# Antibody Fv design against a DUF1492 domain-containing protein

The target was the DUF1492 domain-containing protein of Ligilactobacillus saerimneri.

Target sequence: MIPIDEKATIKKARQFLANDFQQFKALALSRYNMPSGMPSLVAVSGGAVDTVEKRQVAGVDAVAVVDAVRDTLGKMRPDNAKLIELKYINGVRVVDIACRIGYSERGTYKLINQALLEFGMLYGLIVWG

Starting Fv, numbered sequentially along each chain: VH: QVQLKESGPGLVAPSQSLSITCTVSGFSDVPYNDNWVRQPPGKGLEWLGMINDDGETLYNSALKSRLSISKDNSKSQVFLKMNSLHTDDTARYYCARYRFFSRAYWGQGTTLTVSS VL: DIQMTQSPASLSASVGETVTITCRASGNIDNEVAWYQQKQGKSPQLLVYYASRLADGVPSRFSGSGSGTQYSLKINSLQPEDFGSYYCQHIFIAPGTFGGGTKLEIK

All structures and binding outcomes here were predicted by computation, and none was measured.

## Round 1

The variant carrying VH Asp29Thr, Asn52Phe, Phe101Ser and Ser102Asp had a looser predicted grip than its parent, the starting design, and was dropped.

In the parent, VH Asn52 in CDR-H2 hydrogen-bonded to the backbone of target Gly102 and lay against target Tyr103. VH Phe101 in CDR-H3 covered target Lys82, Leu83 and Ile101, while the other two positions made only glancing contact. The variant could not be placed reliably. Losing the hydrogen bond or the aromatic packing may have hurt, as may putting an acid near target Asp79.

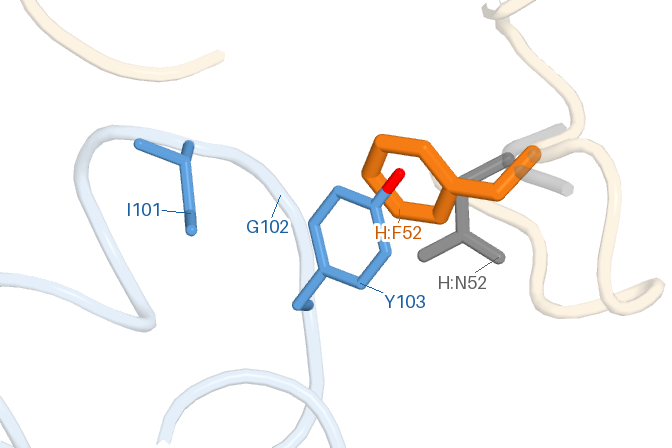
VH Asn52Phe laid onto the parent's pose, with the old side chain gray, the new one orange, and target Ile101, Gly102 and Tyr103 blue. Each close-up shows one of several predicted models, with close polar atoms joined by dashes; the description keeps to bonds found in a majority of the models.

## Round 2

VL Tyr50Ser and Phe92Tyr, applied together, yielded a binder predicted to be about equivalent to the parent, which was retained.

At VL 92 in CDR-L3, tyrosine rested on target Arg100 as phenylalanine had, suggesting that either ring would serve. VL Tyr50 in CDR-L2 only grazed target Lys82 at this stage, so there was probably little to lose when serine made no lasting contact.

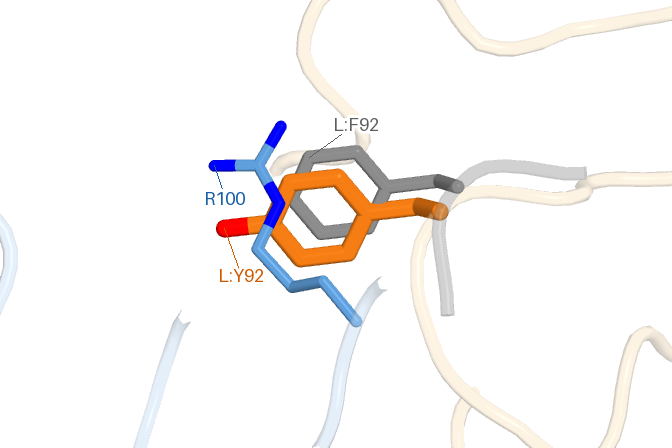
VL Phe92Tyr beside target Arg100.

## Round 3

For VL Ile93Lys, predicted binding held at about the parent's level, and the change was not kept.

The CDR-L3 isoleucine had leaned on target Cys99 and Arg100, whereas lysine kept only the Arg100 contact. VH Met50 also came away from target Gly102. Neither lost contact seemed essential.

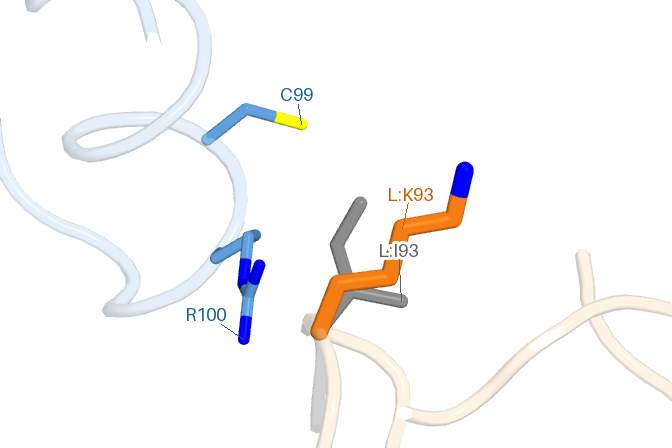
VL Ile93Lys with target Cys99 and Arg100.

## Round 4

With VH Asp54Tyr, modelled binding persisted essentially unchanged, so the parent stayed.

The aspartate in CDR-H2 sat against target Tyr103. Tyrosine kept that contact and also reached target Gly107 in the adjoining helix, but the extra surface brought no evident benefit.

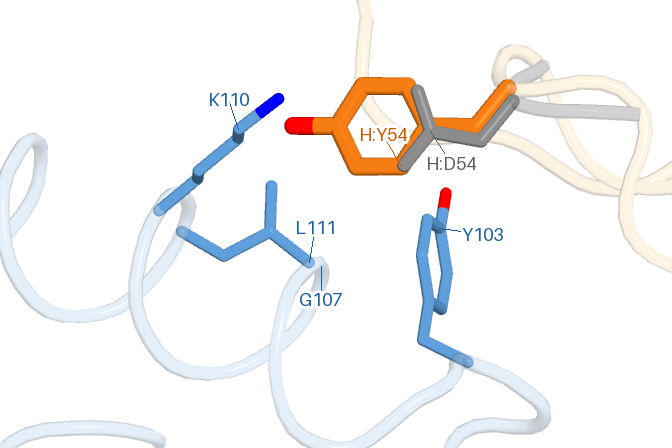
VH Asp54Tyr with target Tyr103, Gly107, Lys110 and Leu111.

## Round 5

Once VH Met50Ala and VL Glu32Asp were made, the predicted interaction was undermined, and both were discarded.

VH Met50 in CDR-H2 had packed against target Gly102, and VL Glu32 in CDR-L1 had formed a salt bridge with target Arg100. No dependable binding mode emerged for the variant. Both side chains became shorter, so alanine may have left a cavity, or aspartate may have held its charge too far from the arginine.

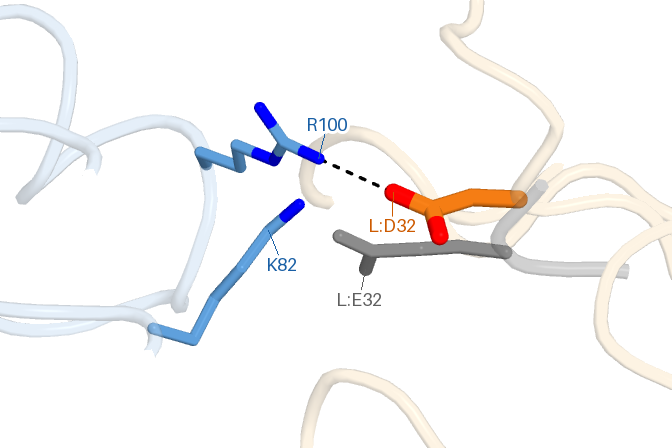
VL Glu32Asp with target Lys82 and Arg100.

## Round 6

The computed grip of the VH Met50Val and VL Phe92Tyr variant was looser than before, and the parent was kept.

The parent's residues touched target Gly102 and Arg100 respectively, but the variant's placement was too uncertain to show their replacements' contacts. Because VL Phe92Tyr had been tolerated in round 2, suspicion fell on the short, branched valine. Round 3 had lost the Gly102 contact without penalty, so VH Met50 may have mattered more for supporting the binder's own loops.

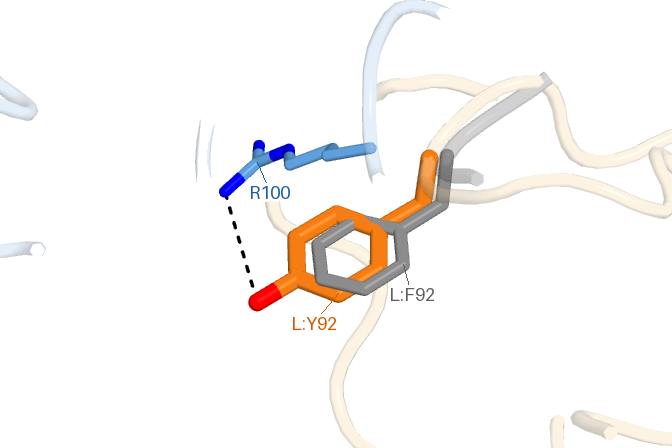
VL Phe92Tyr and target Arg100.

## Round 7

VH Phe100Met and VL Ala94Pro, applied to the parent, yielded a tighter predicted binder, which became the new parent.

VH Phe100 in CDR-H3 had contacted target Asp79, Ile101 and Leu111. Methionine retained these, added target Leu83 and Tyr103, and hydrogen-bonded to Tyr103 through its backbone. A flexible side chain plausibly fitted this largely hydrophobic patch better than a rigid ring. VL Pro94, like the alanine, only skimmed target Cys99, Arg100 and Gly102, but it could have stiffened CDR-L3, so neither change could take sole credit.

Elsewhere, VH Ser102 gained a hydrogen bond to target Asp79, and VL Tyr50 and Arg53 settled onto target Pro78. VH Asp53 and Asp54 stopped packing against target Tyr103.

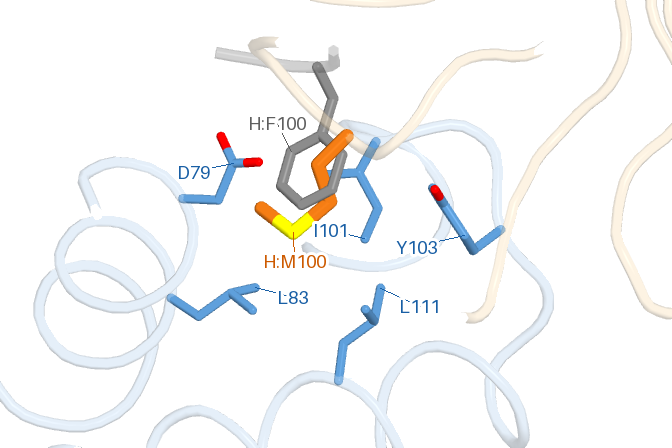
VH Phe100Met among target Asp79, Leu83, Ile101, Tyr103 and Leu111.

## Round 8

For VH Asn33Phe and Asn52Thr combined with VL Glu32Gln and Ile93Glu, predicted binding worsened greatly. None was carried forward.

In the parent, VH Asn33 in CDR-H1 hydrogen-bonded to the backbone of target Gly102, and VH Asn52 touched target Tyr103. VL Glu32 paired with target Lys82 and Arg100, and VL Ile93 lay against that arginine. The variant gave no trustworthy pose. Phenylalanine's inability to replace the hydrogen bond and glutamine's lack of charge were both plausible causes.

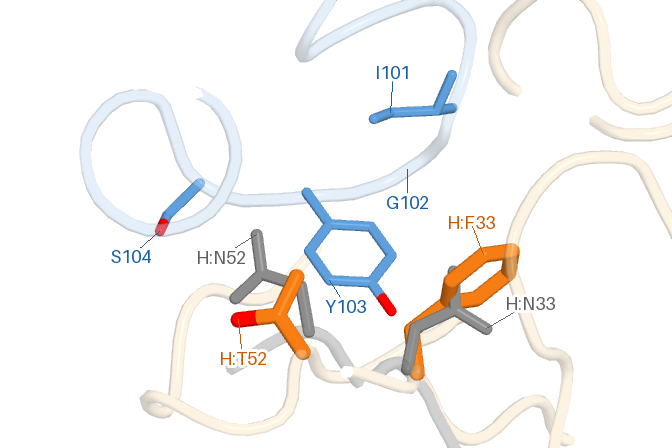
VH Asn33Phe and Asn52Thr with target Ile101, Gly102, Tyr103 and Ser104.

## Round 9

With VH Asn52Phe and Asp53Tyr, modelled binding deteriorated sharply relative to the parent, which remained in place.

VH Asn52 had rested on target Tyr103, while VH Asp53 hydrogen-bonded to both the backbone and side chain of target Ser104. The new contacts could not be assigned with confidence. Two bulky rings probably crowded a target loop that smaller polar residues had fitted.

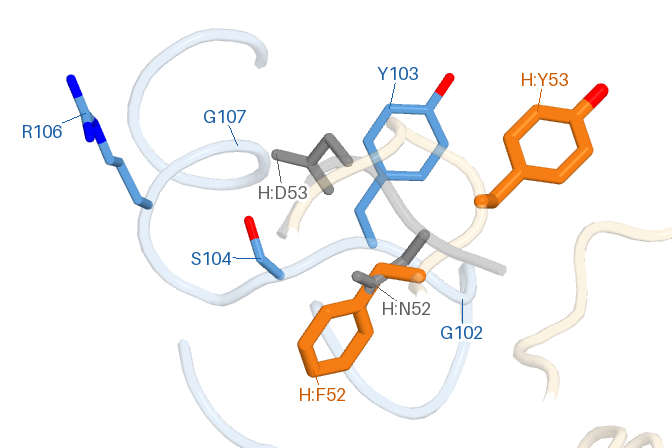
VH Asn52Phe and Asp53Tyr with target Gly102, Tyr103, Ser104, Arg106 and Gly107.

## Round 10

Once VL Asp30Tyr and Pro94Met were made, the computed interaction was severely undermined, and the pair was dropped.

VL Asp30 in CDR-L1 had formed a salt bridge with target Lys82, and VL Pro94 had only brushed target Cys99, Arg100 and Gly102. Without a reliable pose for the variant, the cause stayed open. It could have been the lost charge, a less constrained CDR-L3, or both.

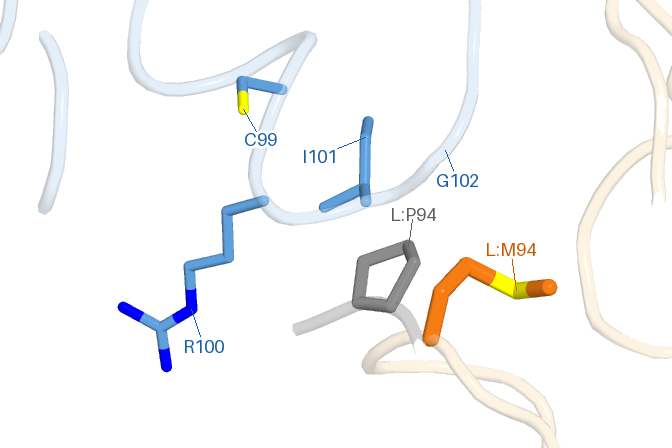
VL Pro94Met with target Cys99, Arg100, Ile101 and Gly102.

## Round 11

The VH Arg99Tyr variant's predicted grip was tighter than before, and it became the parent.

This CDR-H3 arginine had formed a salt bridge with target Asp79 and a hydrogen bond with target Gln114, but it sat near the like charge of target Arg77. Tyrosine kept a hydrogen bond to Gln114 and packed against target Leu111. Relief of repulsion and the new hydrophobic contact apparently outweighed the lost salt bridge. VL Tyr50 also spread onto target Asp79 and Lys82, while VH Phe101 lost touch with that lysine.

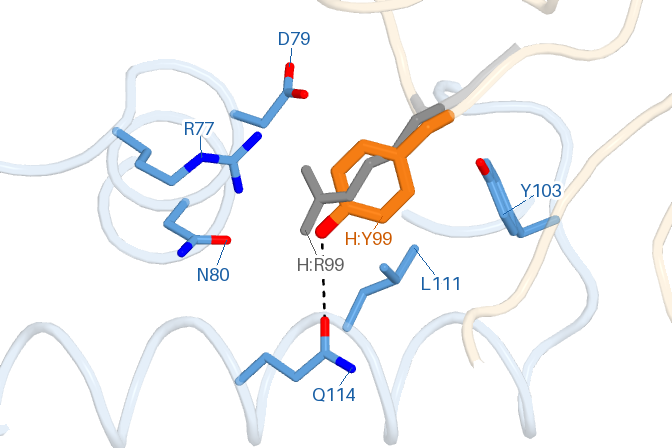
VH Arg99Tyr with target Arg77, Asp79, Leu111 and Gln114.

## Round 12

VH Phe101Arg, applied to this parent, yielded a tighter binder in the prediction and was carried forward.

By then the phenylalanine packed only against target Ile101. Arginine preserved that contact and hydrogen-bonded to the backbone of target Arg100, while its own backbone bonded to target Asp79. Target Arg100 lay near the end of a helix, where exposed carbonyls can accept hydrogen bonds. That may explain why a positive side chain suited an otherwise basic neighbourhood.

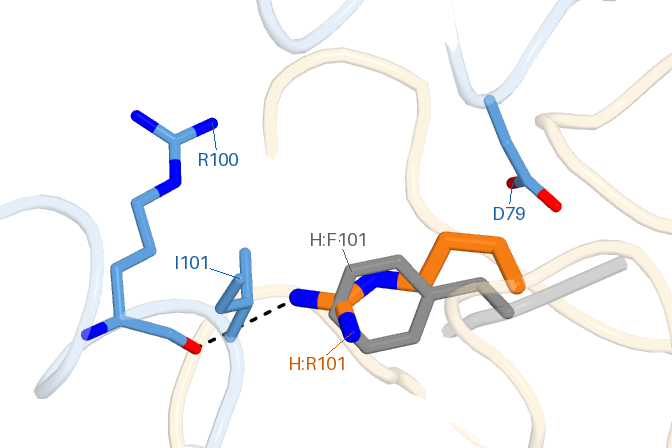
VH Phe101Arg with target Asp79, Arg100 and Ile101.

## Round 13

For VH Pro31Leu together with VL Arg53Asn, Ile91Gly and Ile93Val, predicted binding improved. All four passed into the new parent.

VH Leu31 in CDR-H1 covered target Tyr103, Gly107, Lys110 and Leu111 as proline had, and added a backbone hydrogen bond to Tyr103, perhaps because the main chain was freer. VL Asn53 stayed on target Pro78 while shedding a positive charge. VL Gly91 lightly touched target Arg100, where isoleucine had made no steady contact, and VL Val93 gave up its predecessor's hold on that arginine.

VH Asp53 regained packing against target Tyr103. VH Arg101 lost its packing with target Ile101, and VL Glu32 lost its salt bridge to target Lys82. The gain could not be traced to any single change.

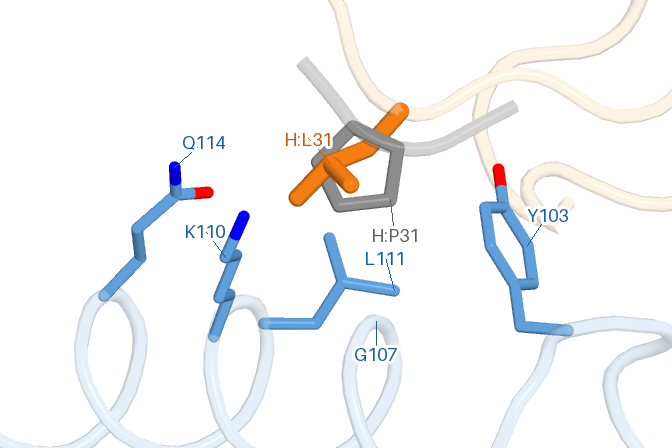
VH Pro31Leu with target Tyr103, Gly107, Lys110 and Leu111.

## Round 14

With VH Leu31Ile, computed binding persisted at about the parent's level, and leucine was retained.

Isoleucine made the same backbone hydrogen bond to target Tyr103 and the same packing against target Tyr103, Gly107, Lys110 and Leu111. This surface seemed indifferent to where the side chain branched.

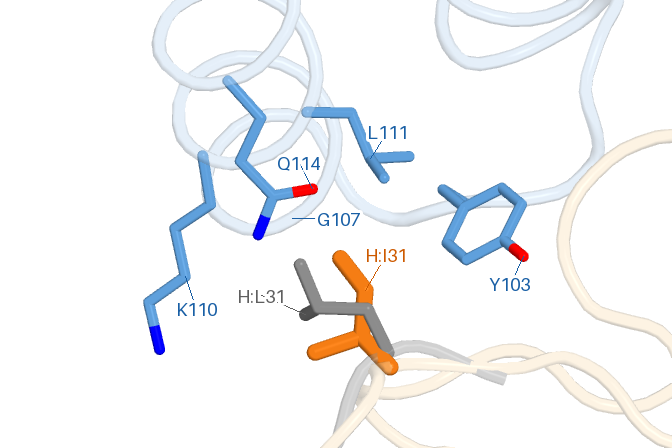
VH Leu31Ile with target Tyr103, Gly107, Lys110 and Leu111.

## Round 15

Once VL Tyr50Gly and Phe92Val were made, the predicted interaction was greatly weakened, and the parent was kept.

VL Tyr50 had lain across target Pro78, Asp79 and Lys82 and hydrogen-bonded to Asp79, while VL Phe92 had rested on target Arg100. Neither replacement held a stable contact, and VH Arg101 lost a hydrogen bond to the backbone of target Ile101. Round 2 had altered the same positions harmlessly, but it kept a ring at VL 92 and came before VL Tyr50 was fully engaged. Either difference could explain the contrast.

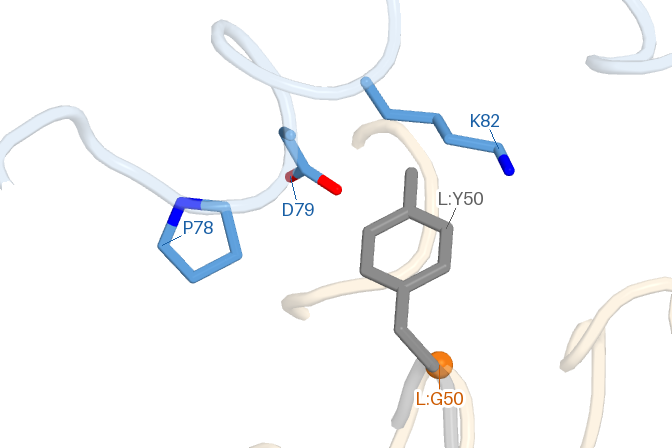
VL Tyr50Gly with target Pro78, Asp79 and Lys82.

## Final design

The best design came from round 13. It carried VH Pro31Leu, Arg99Tyr, Phe100Met and Phe101Arg, with VL Arg53Asn, Ile91Gly, Ile93Val and Ala94Pro. Its predicted binding was far better than the starting design's, and its interface was modelled with confidence.

Final sequence: VH: QVQLKESGPGLVAPSQSLSITCTVSGFSDVLYNDNWVRQPPGKGLEWLGMINDDGETLYNSALKSRLSISKDNSKSQVFLKMNSLHTDDTARYYCARYYMRSRAYWGQGTTLTVSS VL: DIQMTQSPASLSASVGETVTITCRASGNIDNEVAWYQQKQGKSPQLLVYYASNLADGVPSRFSGSGSGTQYSLKINSLQPEDFGSYYCQHGFVPPGTFGGGTKLEIK

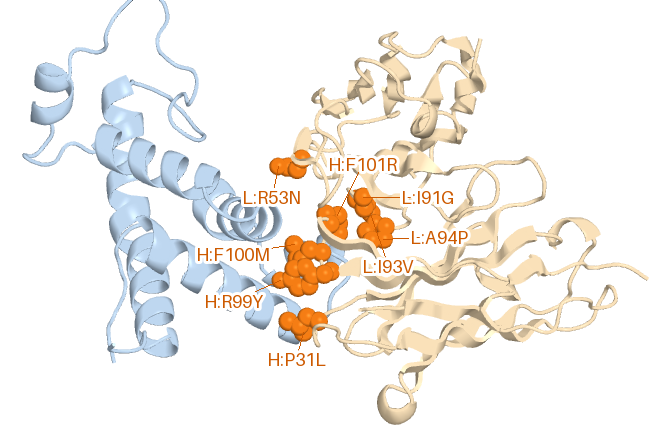
The whole final complex, with the target pale blue, the binder pale orange and the side chains that differ from the start as orange spheres.

## What the predictions favored

CDR-H3 carried the centre of the interface. The predictions favored a neutral aromatic at VH 99, where tyrosine reached target Leu111 and Gln114, and a long hydrogen-bond donor at VH 101, where arginine met the backbone of target Arg100 and Ile101. Each helped as a single change. Methionine at VH 100, against target Leu83, Ile101 and Leu111, and leucine at VH 31 arrived only in combinations, so their individual value was less certain.

Around target Gly102 to Ser104, the favored designs kept small polar residues at VH 33, 52 and 53, along with VH Met50. They also kept acids at VL 30 and 32 facing target Lys82 and Arg100, an aromatic ring at VL 92 on target Arg100, and tyrosine at VL 50 over target Pro78 and Asp79.

The predictions argued against a positive charge at VH 99, close to target Arg77. On the evidence of combined changes only, they also disfavored bulky rings at VH 33, 52 and 53, shorter residues at VH 50, shortening or neutralizing the CDR-L1 acids, and removing the rings at VL 50 and 92 together.